The target is uS10, a protein of the small ribosomal subunit. The site is a set of strands and adjoining loops, where phenylalanines and other hydrophobic side chains sit among several lysines. The binder is an antibody Fv.

Target sequence: MKLRIFFKSFDKQKINFISQNLRKFLITKNYSVSGIIALPIKIKKFCVLRSPHVNKDSREHLEIRSYKQFMDVTTESLAIFNALLNFQIPAEVASSIKIL

Starting design: VH: QVQLVQSGAEVKKPGASVKVSCKASGYIYLIDPIEWVRQAPRQGLEWMGEIILSKGLARLNQKFKDRVTMTRDTSTSTVYMELSSLRSEDTAVYYCAREYNLIPMAYWGQGTLVTVSS VL: DIVMTQTPLSLSVTPGQPASISCRSSQSLPQSEYNVSLYWYLHKPGQPPQLLIYEASHRFSGVPDRFSGSGSGTDFTLKISRVEAEDVGVYYCMQDSKDSATFGGGTKVEIK

Computed backbone of the complex, before any changes:
């Protein structure tokens, strides 16, 4: 069984911290874990809704960078799901799992 | 399971404004955008914009930029879309939708019919 | 903005027969193994739209395996291997880029 674990965040440091720590945690539990793959940064343009002093330079355009990473875990054991439930992920990082 | 519950149908006159609410119940990630999409009668789906709940920042379709305002109330997990200077062609069903597991517009609200007539 | 063009505008299909819907973007969509922001939705009468396919080729949870997506660059396809009565509705492709998201014009699928 092979799982792909994804992470998404607007905060580069937090996504790196969480993905690296989960990888270390799973290695400590003797799971076969791949390296962390960083996907291309997704950039979206947003408008600043309320800022009276941002009316000239960047007031109409703010680029928000979305960072995405994944790693793969190979295991035959369903115990991986209990291990993942014990790992705390902060609200600034979204995560998901895809079974390959 | 997250549900999106929208405010009820509205009837407006040309030149007025309408404000549609979308309340998320259940768990929602702080960084997940909430999208707004409309469908006029016999027309396709039209993206209006999105708002990031945690930041209160919006990304708007240029067609609506001057007439659409998106806001949020994080204490109630509610977002709002306000469309001003209404015209008859703004008659449509307005939907909110949200990201789930990094997939945009995975879950949709029930829709809000806005009718603009004299 | 990126324009999404769907063909055909409508399909009338005998139950059990295959259907194919094409979506073409006005610009090549950026892609890697997982990062293609191309999606397919179904809008059934009386219901909100529902997601079918994400990242061009992946079925969303609960979507039957008779639905499949493919494509890259500017050309994308949704296939239904055997159309059933519950598949009636309007199908939309959607792209999500740096500036905006855009839907295709829709393809209405009906049963003959």

Every structure and binding effect here is a computed prediction, not a measurement. H: and L: mark the binder's heavy and light chains, each numbered sequentially, and residues without a prefix belong to the target.

## Mutant 1

The swaps are H:E50→Q, H:A58→V, L:S37→Q and L:Y54→W. In CDR-H2, H:E50 forms a salt bridge with K44 and rests against F46, while H:A58 hydrogen-bonds to C47, backbone to backbone. L:S37 in CDR-L1 hydrogen-bonds to K42, and framework residue L:Y54 grazes K98.

With these swaps, affinity will probably decrease, so the starting design stays. The mutant cannot be placed reliably on the target. Removing an acid beside K44 is one plausible cost, but any of the four could be responsible.

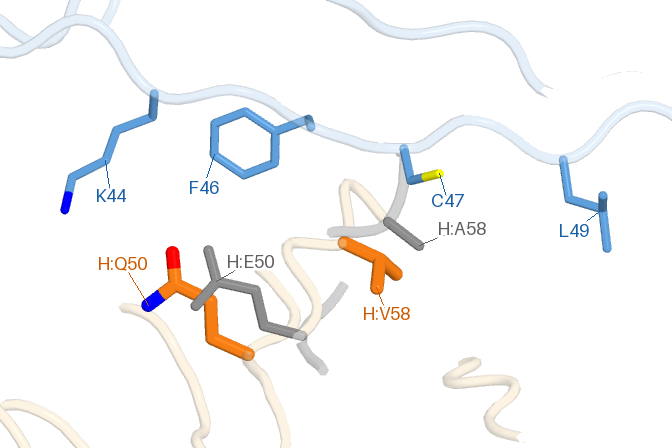
H:A58→V and H:E50→Q near K44, F46 and C47, with old side chains gray, new ones orange and target residues blue. Throughout, dashed lines are the polar contacts of just the one model drawn; some don't hold up in repeat predictions, and the text doesn't count them.

## Mutant 2

H:G56→P, H:A58→V and H:R59→W all fall in CDR-H2. H:G56 has no lasting contact, H:A58 makes the backbone bond to C47, and H:R59 lies along K44, K45 and F46, its positive charge close to that of K44.

The trio makes predicted binding weaker and is dropped. There is no trustworthy pose to inspect, though proline and two bulkier side chains might distort the segment that pairs with C47.

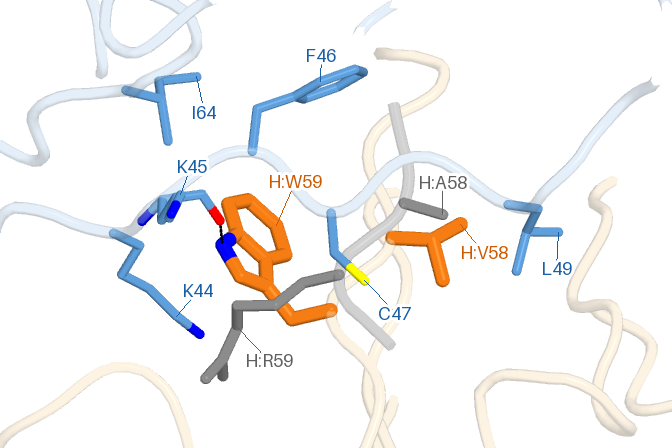
H:R59→W and H:A58→V beside K44, K45, F46 and C47.

## Mutant 3

L:H58→N replaces a CDR-L2 histidine that hydrogen-bonds to K98.

Edited this way, the binder is expected to bind more strongly, and the swap is carried forward. The smaller asparagine has no steady partner in this model, so the contacts don't explain the gain.

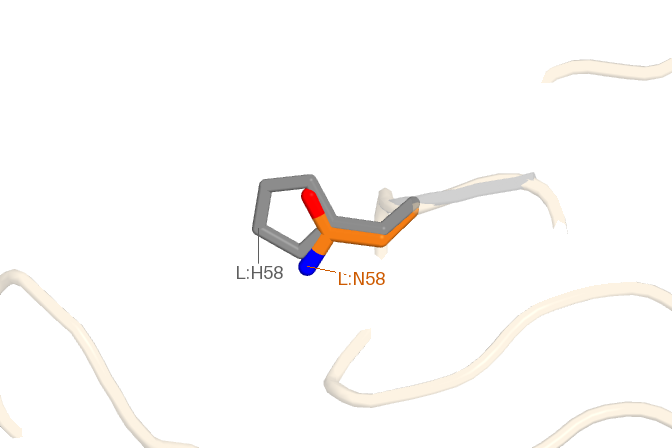
L:H58→N, with the old binder laid onto the new pose and no target residue near enough to draw.

## Mutant 4

This one combines H:I31→T, H:K55→L and H:P104→E, one in each heavy-chain CDR. H:I31 sits against K8, F10 and A94, H:K55 leans on F10, and H:P104 just brushes K42.

What the set does, basically, is boost predicted binding by a lot, and all three swaps are kept. H:T31 contacts K8, S9 and F10, H:L55 stays on F10, and H:E104 only skims K42. The pose shifts, bringing H:L30 against A91 and E92 and H:N101 against S96, while H:D32 loses a salt bridge to K8 and H:L57 leaves V48 and I64.

Leucine plausibly suits the F10 ring better than lysine, and a more negative binder should suit a lysine-rich site. No single swap can be credited.

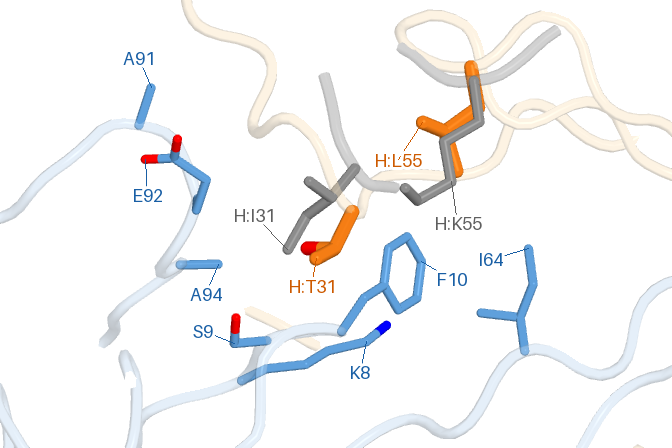
H:I31→T and H:K55→L around K8, S9, F10 and A94.

## Mutant 5

Next come H:L57→V and L:S37→D. At this point H:L57 touches F46, and L:S37 hydrogen-bonds to K42.

Against the best design so far, the pair likely wins on binding, so both are retained. H:V57 reaches F46 and V48, and L:D37 forms a salt bridge with K42. The gain could come from the charge pair, the valine's hydrophobic fit, or both.

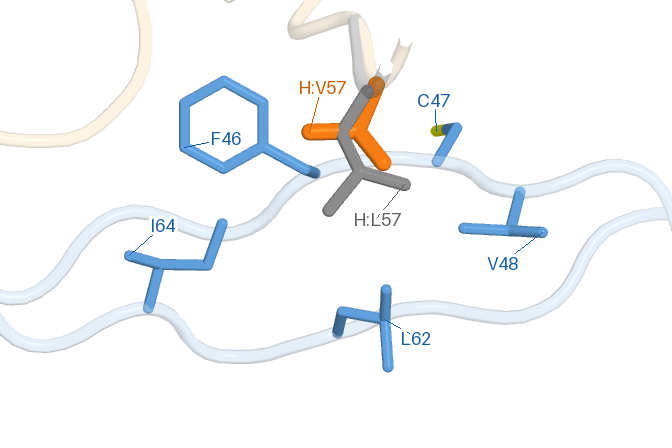
H:L57→V among F46, C47, V48, L62 and I64.

## Mutant 6

The swaps are H:S54→G in CDR-H2 and L:K98→E in CDR-L3. Neither old residue has a persistent target contact in the current pose.

The sequence containing them is predicted to bind more loosely and is set aside. The new residues make no steady contact either, which leaves the loss unexplained. Extra loop flexibility from glycine is one guess.

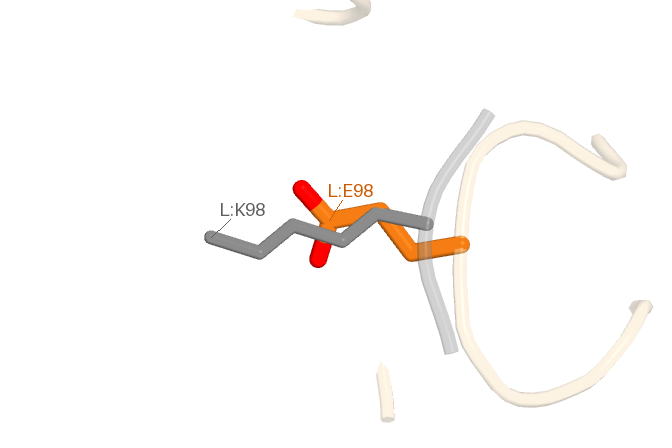
L:K98→E, with no target residue close enough to show.

## Mutant 7

L:Y34→M changes a CDR-L1 tyrosine that nestles against I37, L39 and F70.

With this swap, affinity will probably fall sharply, so the tyrosine stays. Methionine touches F6, L39 and F70 and makes a backbone hydrogen bond to K68. The pose moves: H:I52 trades F10 for I64, H:Y29 loses A94 and H:T31 loses S9, although H:V57 gains L62 and H:N101 gains A94.

Because the swap comes alone, the effect belongs to this position. The broad, rigid ring probably seats the Fv on this hydrophobic patch in a way that flexible methionine cannot.

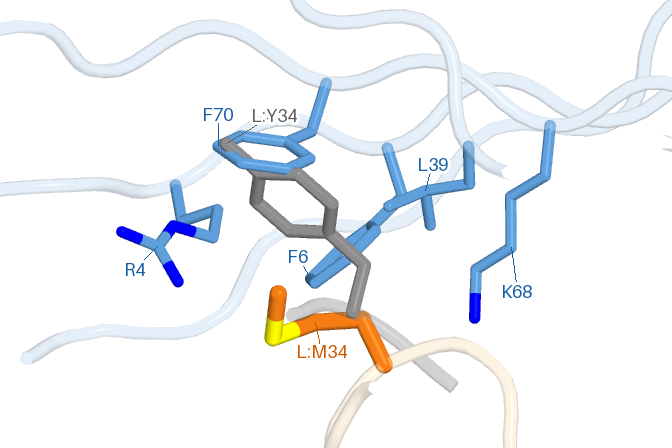
L:Y34→M near F6, L39, K68 and F70, with the old binder laid onto the new pose.

## Mutant 8

This mutant carries H:I52→M, H:A58→M, L:S32→V and L:Y54→W. H:I52 in CDR-H2 contacts both F10 and F46, H:A58 pairs with the C47 backbone, L:S32 in CDR-L1 rests on P40, and L:Y54 grazes K98.

Together they make modelled binding much weaker, and none is kept. Locally, things look fine: H:M52 retains both phenylalanines, H:M58 keeps its bond and presses on C47, L:V32 adds L39, and L:W54 lies against K98. The heavy framework even gains hydrogen bonds to K56 and R59.

However, L:Y34 loses I37, L39 and F70. Given mutant 7, that loss may outweigh all the additions.

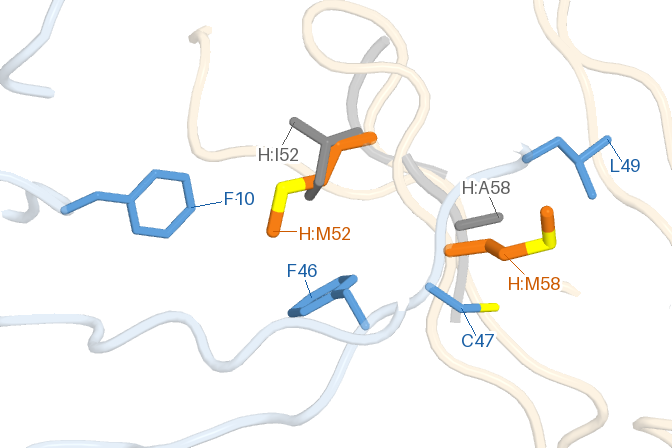
H:A58→M and H:I52→M beside F10, F46, C47 and L49.

## Mutant 9

Here the swaps are H:I52→V, H:A58→F and L:D96→K. H:I52 touches F10 and F46, and H:A58 bonds to C47. L:D96 in CDR-L3 has a backbone hydrogen bond to K42 and a salt bridge with K44.

So edited, the binder is expected to bind far less strongly, and the set is discarded. No dependable pose emerges. Putting a positive charge beside K44 is the obvious suspect, though the two size changes in CDR-H2 could contribute.

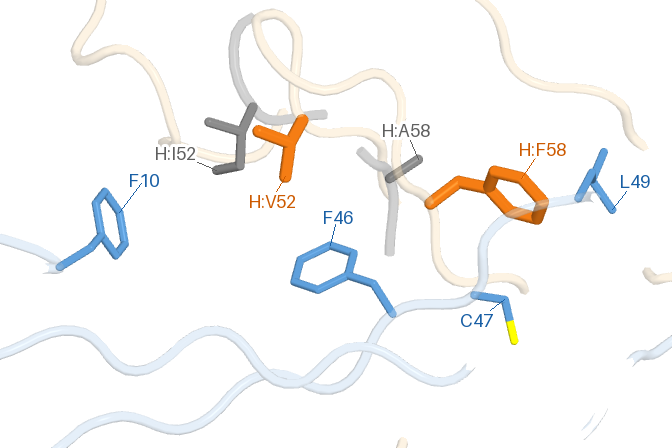
H:A58→F and H:I52→V with F10, F46, C47 and L49.

## Mutant 10

H:L55→V, H:V57→Y and H:L102→F resize three hydrophobic residues. H:L55 covers F10, H:V57 meets F46 and V48, and H:L102 in CDR-H3 sits among F6, K8, K68, A94 and S95.

What these swaps do is cut predicted binding heavily, so they are left behind. H:V55 no longer holds F10. H:Y57 adds L62 and I64, while H:F102 gains F7 and S96 but loses K68. Uncovering F10 may be the cost, or the larger rings may fit poorly despite touching more residues.

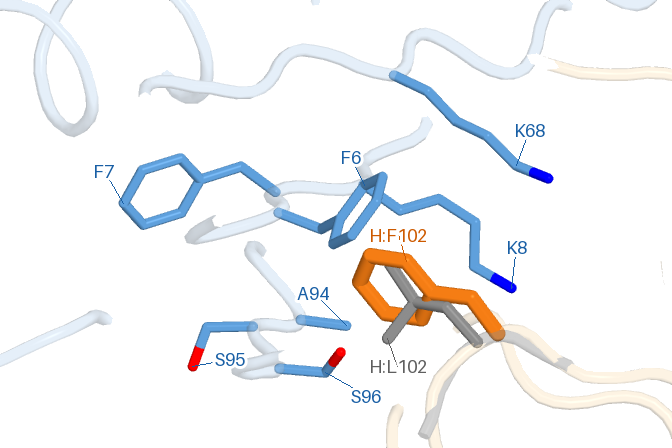
H:L102→F amid F6, F7, K8, K68, A94, S95 and S96.

## Mutant 11

L:Q31→L in CDR-L1 and L:A56→G in CDR-L2 alter residues with no regular target partner.

Against the best design so far, this pair likely ties on binding, and it is not adopted. Neither replacement engages the target, which fits the lack of effect.

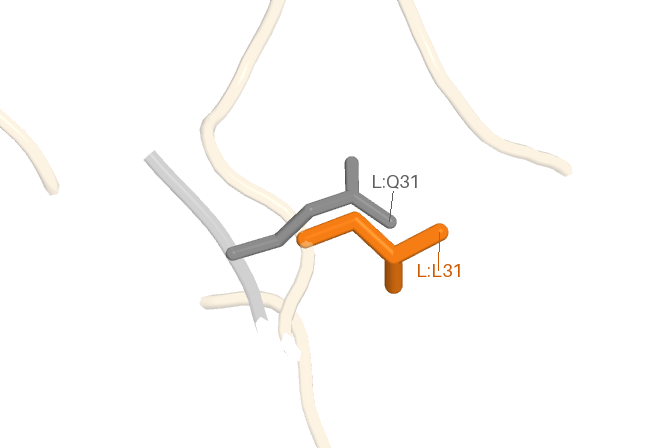
L:Q31→L, with no target residue within drawing range.

## Mutant 12

The swaps are H:S54→G, H:E104→P and L:N35→Q. H:S54 has no steady contact, H:E104 lightly touches K42 and K44, and L:N35 in CDR-L1 rests against L39.

This sequence is predicted to bind far more loosely and is dropped. H:G54 and H:P104 make no lasting contact, and L:Q35 only skims L39 and K68. Losing an acid near two lysines may matter, since charges attract even without tight packing.

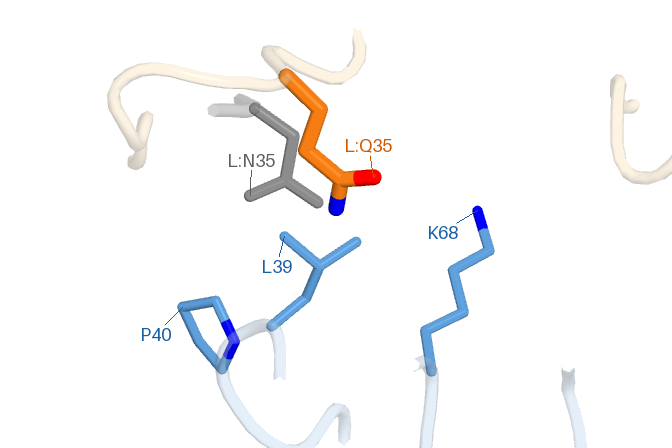
L:N35→Q near L39, P40 and K68.

## Mutant 13

H:S54→G and L:N35→Q now come with L:K98→E. Of the old residues, only L:N35 has a steady contact, with L39.

With this combination, affinity will probably decrease, so the best design so far stands. L:Q35 keeps L39 and hydrogen-bonds to K68, while the other two remain unengaged.

H:S54→G is common to mutants 6, 12 and 13, which makes it a suspect. The milder loss here than in mutant 12 also suggests that H:E104 is useful, though neither swap is isolated.

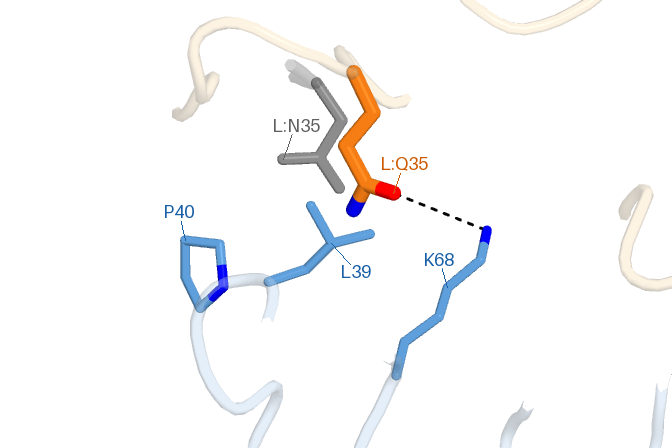
L:N35→Q in this combination, beside L39, P40 and K68.

## Mutant 14

H:L53→Y and H:G56→D in CDR-H2 are joined by L:A56→G and L:K98→E. None of the old residues consistently touches the target.

The four make computed binding stronger and are carried forward. The replacements have no steady contacts either, and the one gain is elsewhere, between H:L102 and F7, so the contacts explain little. Added negative charge or altered loop shape might help. L:K98→E also appears in two losing mutants, so it guarantees nothing.

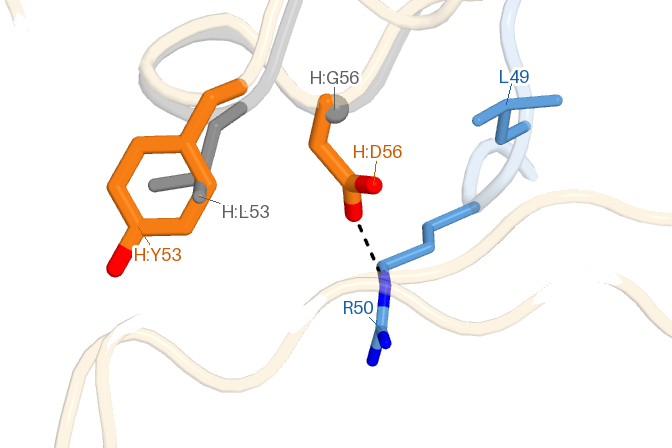
H:G56→D and H:L53→Y, shown with L49 and R50.

## Mutant 15

The swaps are H:L30→Y, H:L55→D and L:D37→E. H:L30 in CDR-H1 contacts E92, H:L55 lies on F10, and L:D37 pairs with K42.

With these changes, the binder is expected to bind much less strongly, and none is retained. L:E37 forms salt bridges with both K42 and K68, but H:Y30 and H:D55 lose their hold on the target. The pose shifts, adding contacts with L49, C47 and K44 while pulling H:Y29 off A94 and S95 and H:T31 off K8.

Aspartate is a poor partner for a phenylalanine face. As with valine in mutant 10, losing the F10 contact may be part of the cost.

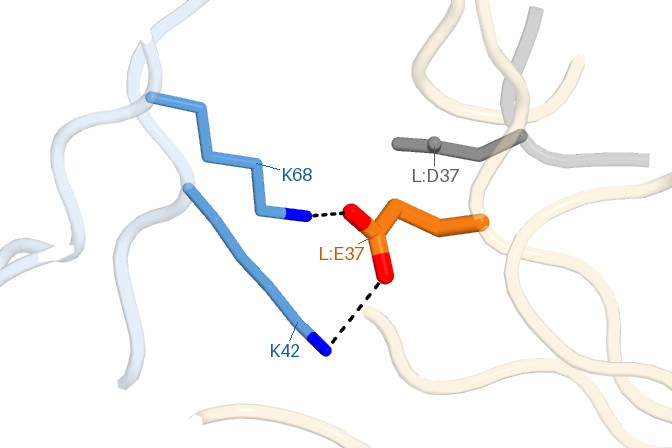
L:D37→E with K42 and K68.

## What the target wants

The overall best is mutant 14, predicted to bind far better than the start. It carries H:I31→T, H:L53→Y, H:K55→L, H:G56→D, H:L57→V, H:P104→E, L:S37→D, L:A56→G, L:H58→N and L:K98→E.

Final design: VH: QVQLVQSGAEVKKPGASVKVSCKASGYIYLTDPIEWVRQAPRQGLEWMGEIIYSLDVARLNQKFKDRVTMTRDTSTSTVYMELSSLRSEDTAVYYCAREYNLIEMAYWGQGTLVTVSS VL: DIVMTQTPLSLSVTPGQPASISCRSSQSLPQSEYNVDLYWYLHKPGQPPQLLIYEGSNRFSGVPDRFSGSGSGTDFTLKISRVEAEDVGVYYCMQDSEDSATFGGGTKVEIK

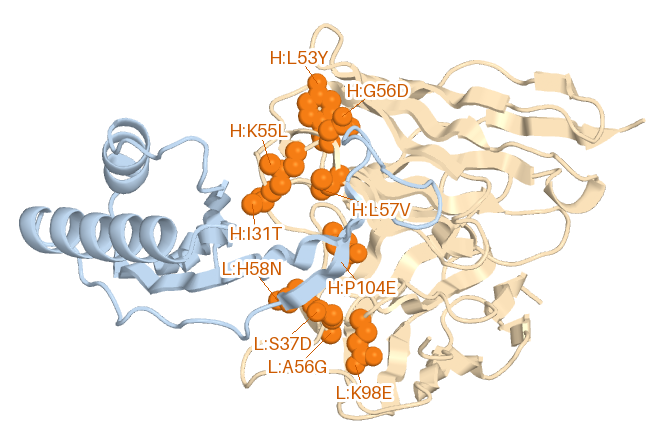
The whole final complex, with the target pale blue, the binder pale orange and side chains that differ from the start as orange spheres.

The predictions favor well-fitted hydrophobic contacts. The clearest case is tyrosine at L:34, against I37, L39 and F70. Medium aliphatic side chains serve elsewhere: H:I52, H:L55 and H:V57 cover F10 and F46, and H:L102 lies by F6, F7 and A94. The small, polar H:T31 fits against K8, S9 and F10.

They also favor acids facing the lysines. In the final model, H:E99 pairs with K8, H:E104 and L:D37 with K42, L:D96 with K44, and L:E55 with K68. Asparagine is preferred over histidine at L:58, where it ends up hydrogen-bonded to K98. Alanine suffices for the backbone bond from H:58 to C47, and every mutant with something larger there fares worse.

The predictions argue against uncovering F10, removing acids near K42 and K44, putting glycine at H:54, or adding bulk just to gain contacts. Those warnings come from combined swaps, so they are less certain than the case for keeping L:Y34.